The target is a histidine kinase from Pseudoduganella aquatica, possibly a single domain of it.

Target sequence: MNKNFLAGIVGIFICGGLHAAEHGTEKEAEDLVAKTIAQMKAEGQDKVLAQINSRAAGTELKDLFVFVYDYGGTMLAMGPNKKMVGKNLIDMKDVDGTPLAKGMIDMVKAKGKGWYGPYKFSNPQTSSYEYKKAYCQQAVGETLACVGVYLGDKRPK

Starting nanobody, numbered sequentially along the chain: EVQLVESGGGLVQAGGSLRLFCAASGFTVSNSFMAWLRQAPGKRREWVALIEQFDYTNYADSVKDRFTISRDNAKNTVSLQMNSLKPEDTAIYFCARLEKGGRILWGQGTQVTVSS

Co-folded model of the target and the binder:
């Protein structure tokens, strides 16, 4: 990076914040779910739910955030939209009719963990309505922790 | 026939507030996927705010904490409260309904002009 093109390379560093969002990767989503569940087991679920709901450091990364349902479909934690906490969202669907909570819960009950999607959801960092998939894993008891990854505005295969 | 009609635009000083309204006919806004978008001169239309089922809301980073989308099911309207307005918020604001298959029903738009 120490070429005299440099000015362009330095400009790229200076302009790095011009990327509207740095999307989290699938690996980062899986790691964040695993870390969150480990923290729940070590520190208690209620404490970690409060951390997620207060958007504490370590509960979000780039455009990734943790959200938690119980198996009945009640939202237990979602820092970016705390108004949803306490609501039963079992019947929530995206604009194309794809189940959200129910699909994630059914997958976790069948497999324990995995990816669910695609579904559509708004991305506040990019000002667009994008496809997502969510990595979800059974947490403490009959709960699941999830992190969604944005896939862009074209339907993935 | 399904229609969306925006109102409440106008000229406002920087730092001021404005509330936009979107009147829907031919469908109910409750549990509909509704959005506000805007288009500044010479720029592409961009998402501003979205309200999804169960009143799940999302905002563009540029307006987060300044703008609030909400719906009034009794009046069958969606509104956008815009606070702390900046000259860069100047645009035509469109109400939209997001439909299955990626289709979008648009309103005609309402002009918002923020003077410095």
């Amino acid at each position: 990076m120490n070429k005299n093109f440099l000015a362009g390379i330095v400009g790229i560093f200076i302009c790095g914040g011009l990327h509207a969002a740095e999307h989290g990767t699938e690996k980062e989503a899986e790691d964040l779910v695993a870390k969150t569940i480990a923290q729940m087991k070590a520190e208690g679920q209620d404490k970690v739910l409060a951390q997620i709901n207060s958007r504490a450091a370590g509960t979000e990364l780039k455009d990734l955030f943790v959200f938690v349902y119980d198996y009945g479909g009640t939202m237990l934690a979602m820092g970016p939209n705390k108004k949803m906490v306490g609501k039963n969202l079992i019947d929530m669907k995206d604009v194309d009719g794809t189940p959200l909570a129910k699909g994630m819960i059914d997958m976790v009950k069948a497999k324990g963990k995995g990816w669910y999607g695609p579904y559509k959801f708004s991305n506040p960092q990019t000002s667009s309505y994008e496809y997502k998939k969510a990595y979800c894993q059974q947490a403490v008891g009959e709960t699941l922790a999830c992190v969604g990854v944005y896939l862009g505005d074209k339907r993935p295969k | 026939e399904v229609q969306l009609v925006e109102s409440g635009g106008g000229l406002v000083q920087a730092g001021g507030s404005l509330r936009l309204f979107c009147a829907a006919s031919g469908f109910t806004v409750s549990n509909s996927f509704m959005a506000w978008l805007r288009q500044a001169p010479g720029k592409r239309r961009e998402w501003v705010a979205l309200i999804e089922q169960f009143d799940y809301t999302n905002y563009a980073d540029s307006v987060k904490d300044r703008f609030t989308i909400s719906r009034d099911n009794a009046k069958n309207t969606v509104s956008l409260q815009m606070n702390s307005l900046k000259p860069e918020d100047t645009a035509i604001y469109f109400c939209a309904r997001l439909e299955k298959g990626g289709r979008i029903l648009w309103g005609q738009g309402t002009q918002v002009t923020v003077s410095s």

All structures and binding effects here are predictions from computer-built interfaces, not measurements.

The first mutant, with methionine in place of Leu98 and aspartate in place of Gly102 in the binder's CDR3, is a better predicted binder than the starting design. Met98 lies against the target's Tyr129, as the leucine does. Gly102 only grazes the target, whereas Asp102 forms a salt bridge with target Lys120 and both hydrogen-bonds to and rests against Tyr131. These interactions are a plausible source of the gain, although the mutations are not separated here. Both are carried forward, and this mutant becomes the reference.

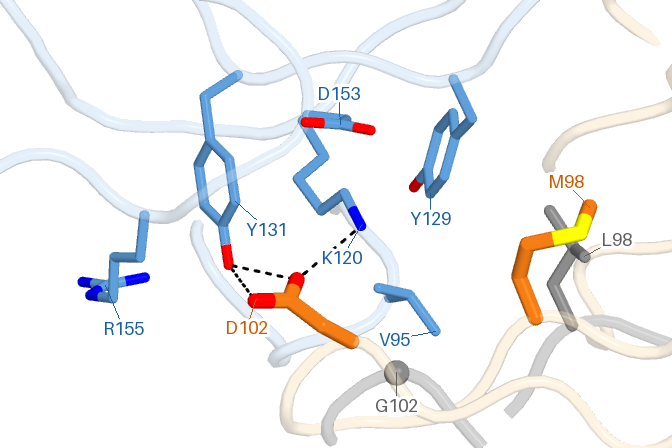
Methionine in place of Leu98 and aspartate in place of Gly102 near target Lys120, Tyr129 and Tyr131, with old side chains gray, new ones orange and target residues blue. The close-ups each come from a single predicted structure, whose polar contacts are dashed; some don't hold up in repeat predictions, and the text doesn't count them.

Isoleucine in place of Phe54, in CDR2, is predicted to be severely damaging. The phenylalanine ring spans the target's Leu89, Asp91 and Met92, while isoleucine reaches only Leu89. Nearby, binder Glu52 loses contact with target Phe121. Hydrophobicity alone seems insufficient at this patch, which probably needs the breadth of the ring.

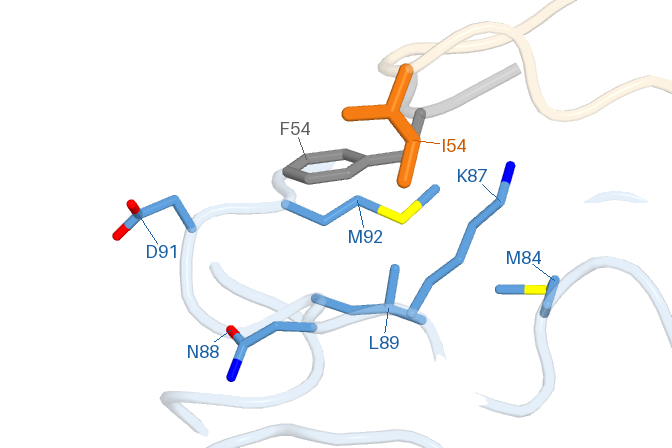
Isoleucine in place of Phe54, with target Leu89, Asp91 and Met92.

Aspartate in place of Glu52, also in CDR2, causes a large predicted loss, and the mutant cannot be placed on the target with confidence. In the reference, Glu52 lies against target Phe121 and Tyr129 and hydrogen-bonds to the side chain and backbone of Ser122. Aspartate keeps the charge but is one methylene shorter, so it may fall short of these partners.

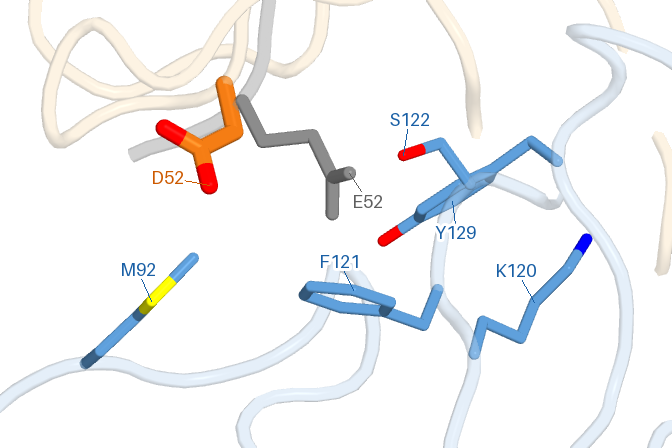
Aspartate in place of Glu52, overlaid on the reference pose beside target Phe121, Ser122 and Tyr129.

With phenylalanine in place of Leu50 in CDR2 and tyrosine in place of Asp102, the mutant ranks lower. Phe50 keeps the leucine's contacts with target Ser127 and Tyr129 and exchanges Ser128 for Ser122. Tyr102 lies against target Lys120, Tyr129 and Tyr131 and hydrogen-bonds to the backbone of Asp153, but gives up the salt bridge and the hydrogen bond to Tyr131. Broader contact may not compensate for the missing charge, though Phe50 could also contribute.

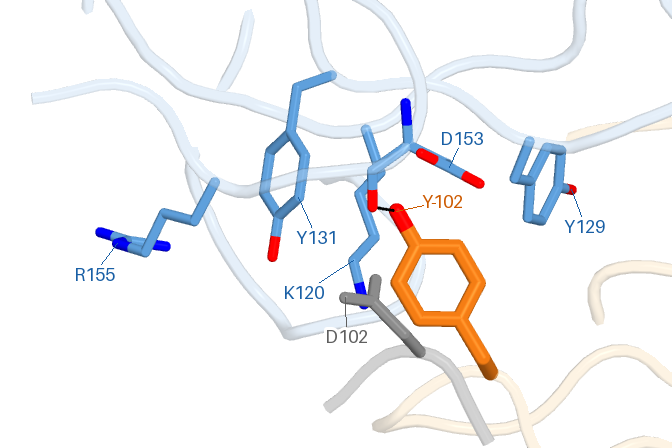
Tyrosine in place of Asp102, with target Lys120, Tyr129, Tyr131 and Asp153.

The modelled interface improves with isoleucine in place of Phe33 in CDR1 and arginine in place of Tyr56 in CDR2. Ile33 retains the target's Val95 and Tyr129 but releases Asp94. Arg56 leaves target Met78 and Met92, stays against Asn81, Met84 and Phe121, and adds hydrogen bonds to Asn81 and to the side chain and backbone of Ser122. Binder Asn58 also gains a hydrogen bond to Asn81. Arginine's long stem and polar tip appear suited to this mixed surface, but its share of the gain is not isolated. Both mutations enter the reference.

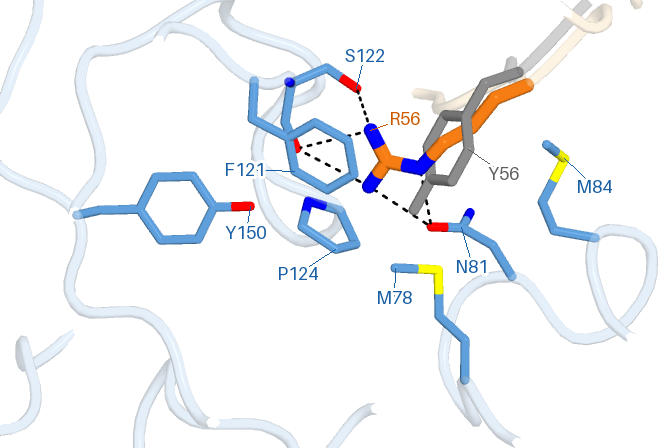
Arginine in place of Tyr56, with target Asn81, Met84, Phe121 and Ser122.

Valine in place of Met98 gives a poorer predicted binder. The valine still meets target Tyr129 and also touches Val95, while binder Ile33 loses its own contact with Val95. A short, branched side chain may fit here less well than flexible methionine, but the contacts offer no clear explanation.

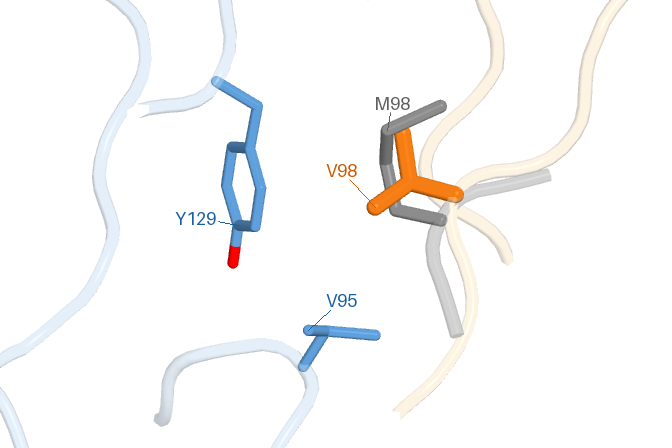
Valine in place of Met98, with target Val95 and Tyr129.

Combining isoleucine in place of Met98 with asparagine in place of Asp102 ranks far lower than the reference. Ile98 preserves the contact with target Tyr129. Asn102 hydrogen-bonds to target Lys120, but the neutral amide cannot form a salt bridge, and the interactions with Tyr131 disappear. The result is consistent with a need for negative charge at 102, although branching at 98 may add to the loss.

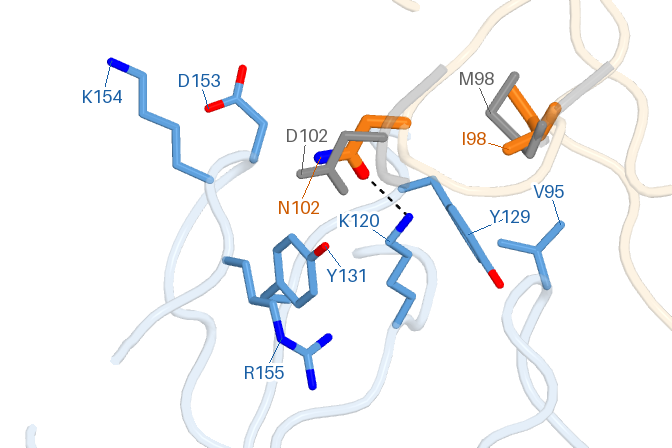
Isoleucine in place of Met98 and asparagine in place of Asp102, with target Lys120, Tyr129 and Tyr131.

A large predicted loss follows from phenylalanine in place of Tyr59 in CDR2 together with tyrosine in place of Asp102, and no reliable binding pose emerges. Tyr59 only skims the target from Pro124 to Ser127, whereas Asp102 engages Lys120 and Tyr131 directly. Removal of the aspartate is the likelier cause, but an effect of losing the Tyr59 hydroxyl cannot be excluded.

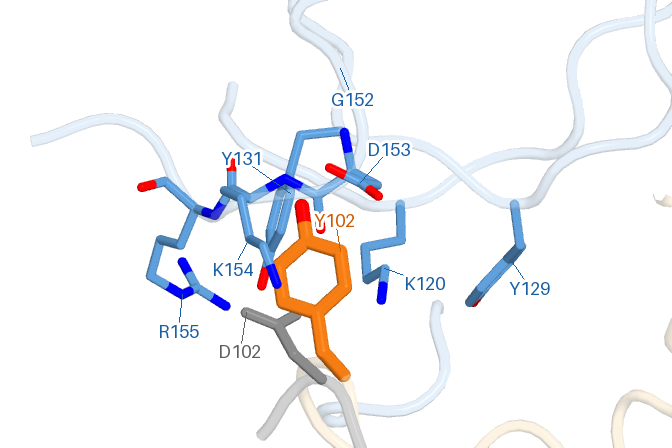
Tyrosine in place of Asp102, overlaid on the reference pose beside target Lys120, Tyr129 and Tyr131.

Arginine in place of Asp102 makes a much poorer predicted binder, whose position on the target is uncertain. The mutation removes the acidic partner of target Lys120 and puts a bulky positive group in its place. Repulsion from that lysine, and perhaps from the target's nearby Arg155, may compound the loss of the salt bridge.

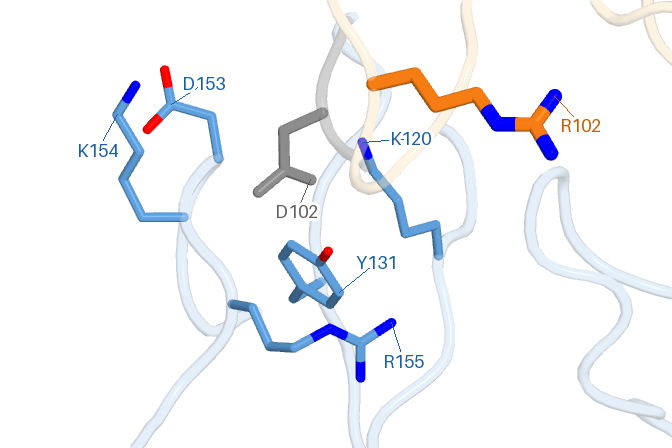
Arginine in place of Asp102, overlaid on the reference pose beside target Lys120, Tyr131 and Arg155.

The modelled interface deteriorates with phenylalanine in place of Glu99 in CDR3. Both side chains make only marginal contact with target Val95, so the ring finds no new surface to cover. Binder Lys100 gains a contact with target Asp96, and the contacts do not account for the decline.

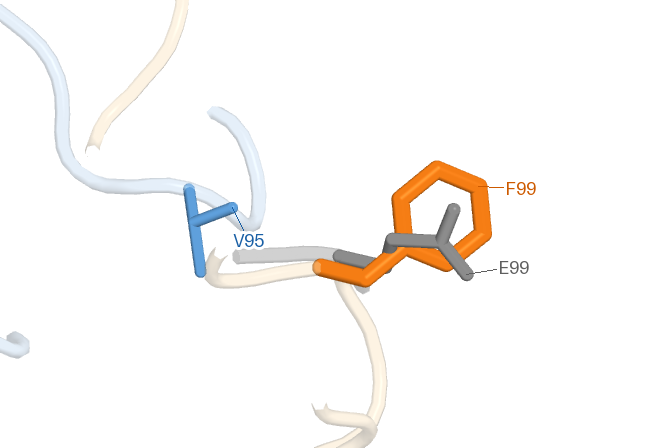
Phenylalanine in place of Glu99, with target Val95.

Restoring two starting residues, with tyrosine in place of Arg56 and leucine in place of Met98, is predicted to be strongly damaging. Tyr56 covers target Met78, Asn81, Met84 and Phe121 but lacks the arginine's hydrogen bonds to Asn81 and Ser122. Binder Asn58 also loses its bond to Asn81, and Ile33 separates from target Val95. Leu98 still meets target Tyr129. The pattern suggests that the polar network around Arg56 matters, though the two reversions are not distinguished.

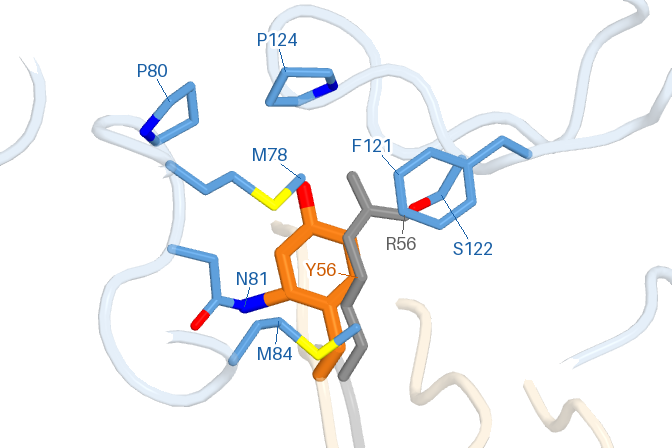
Tyrosine in place of Arg56, with target Met78, Asn81, Met84, Phe121 and Ser122.

With glycine in place of Asp102, the mutant ranks far lower and has no dependable pose. Glycine offers no side chain to target Lys120 or Tyr131. Because this reversion is made alone, it shows that the predicted binding of the reference relies heavily on the aspartate.

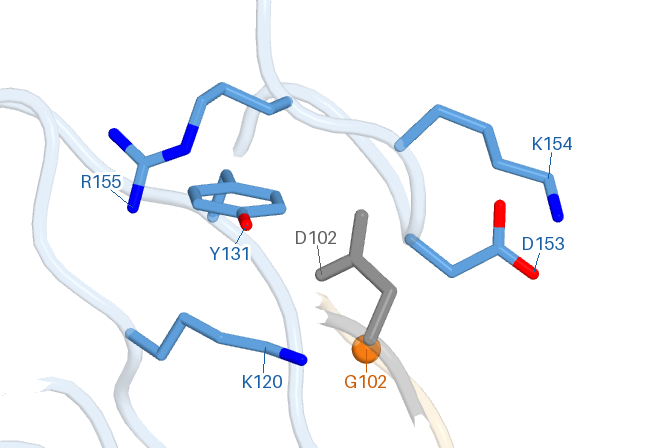
Glycine in place of Asp102, overlaid on the reference pose beside target Lys120 and Tyr131.

Alanine in place of Asp102 produces a large predicted loss, again without a trustworthy pose. A methyl group can neither pair with target Lys120 nor hydrogen-bond to Tyr131. Alanine is less flexible than glycine and far smaller than arginine, so the common cause is probably the missing carboxylate rather than flexibility or crowding.

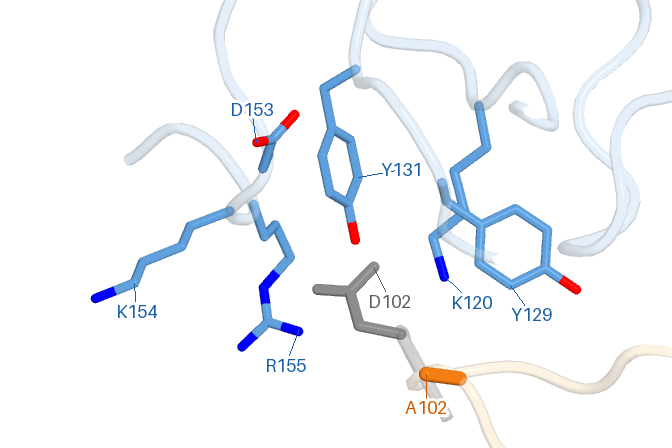
Alanine in place of Asp102, with target Lys120, Tyr129 and Tyr131.

Isoleucine in place of Leu50 is predicted to be advantageous. In the reference, the leucine touches target Ser122 and Tyr129; isoleucine keeps both and adds Ser127. Phenylalanine reaches the same residues in the earlier double mutant, so the benefit may lie in how the branched side chain fits this strand surface rather than in the added contact alone. Ile50 is carried into the reference.

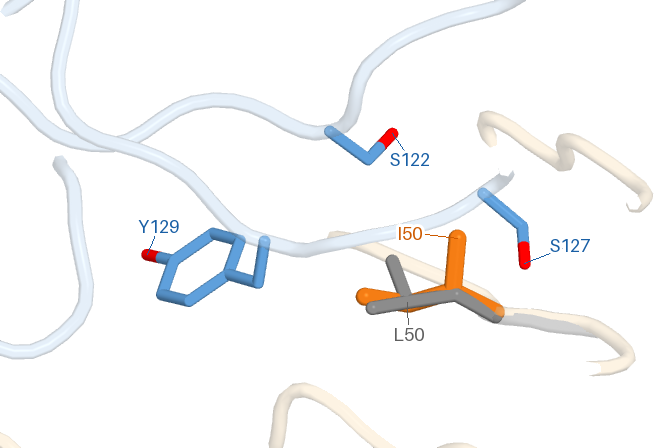
Isoleucine in place of Leu50, with target Ser122, Ser127 and Tyr129.

The modelled interface deteriorates sharply with leucine in place of Asn58 in CDR2. The asparagine hydrogen-bonds to target Asn81 and Ser122 and rests against Pro124 and Ser127. Leucine, similar in size but nonpolar, merely touches Ser122 and Pro124. Binder Arg56 also loses its hydrogen bonds to Asn81 and the Ser122 backbone, which suggests that Asn58 helps organize a shared network.

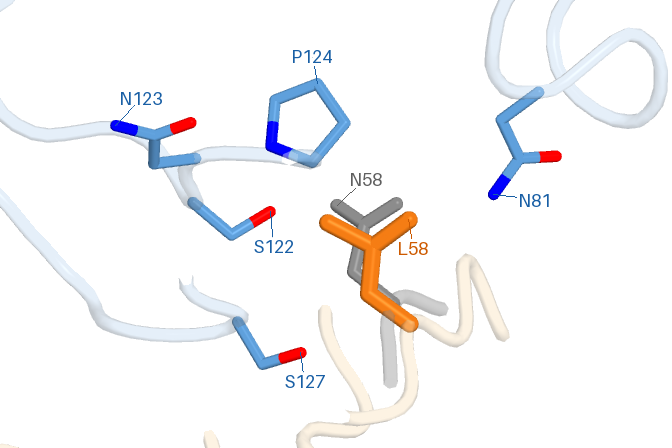
Leucine in place of Asn58, with target Asn81, Ser122, Pro124 and Ser127.

The best design overall carries Ile33, Ile50, Arg56, Met98 and Asp102. It is a far better predicted binder than the starting nanobody, and its interface is modelled with confidence.

Final sequence: EVQLVESGGGLVQAGGSLRLFCAASGFTVSNSIMAWLRQAPGKRREWVAIIEQFDRTNYADSVKDRFTISRDNAKNTVSLQMNSLKPEDTAIYFCARMEKGDRILWGQGTQVTVSS

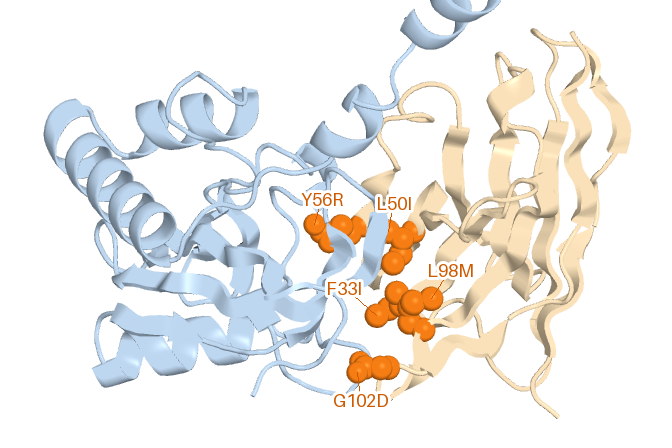
The whole final complex, with the target pale blue, the binder pale orange and the side chains that differ from the start shown as orange spheres.

The predictions favor a binder with two polar anchors. One is aspartate at binder position 102, facing target Lys120 and Tyr131; every mutant that replaces it ranks lower. The other is the CDR2 network around target Asn81 and Ser122, which calls for the reach of glutamate at 52, the amide of asparagine at 58 and, on evidence from paired mutations, arginine at 56.

Around these anchors, the predictions favor nonpolar side chains of particular shapes: phenylalanine at binder position 54 against target Leu89 and Met92, and isoleucine at 50 and methionine at 98 against target Tyr129. Isoleucine at 33 fits beside target Val95 and Tyr129, though its own contribution is not established. The changes to avoid are removing or reversing the charge at 102, shortening the acid at 52, making 58 nonpolar, trading the ring at 54 for isoleucine, and placing valine at 98 or phenylalanine at 99.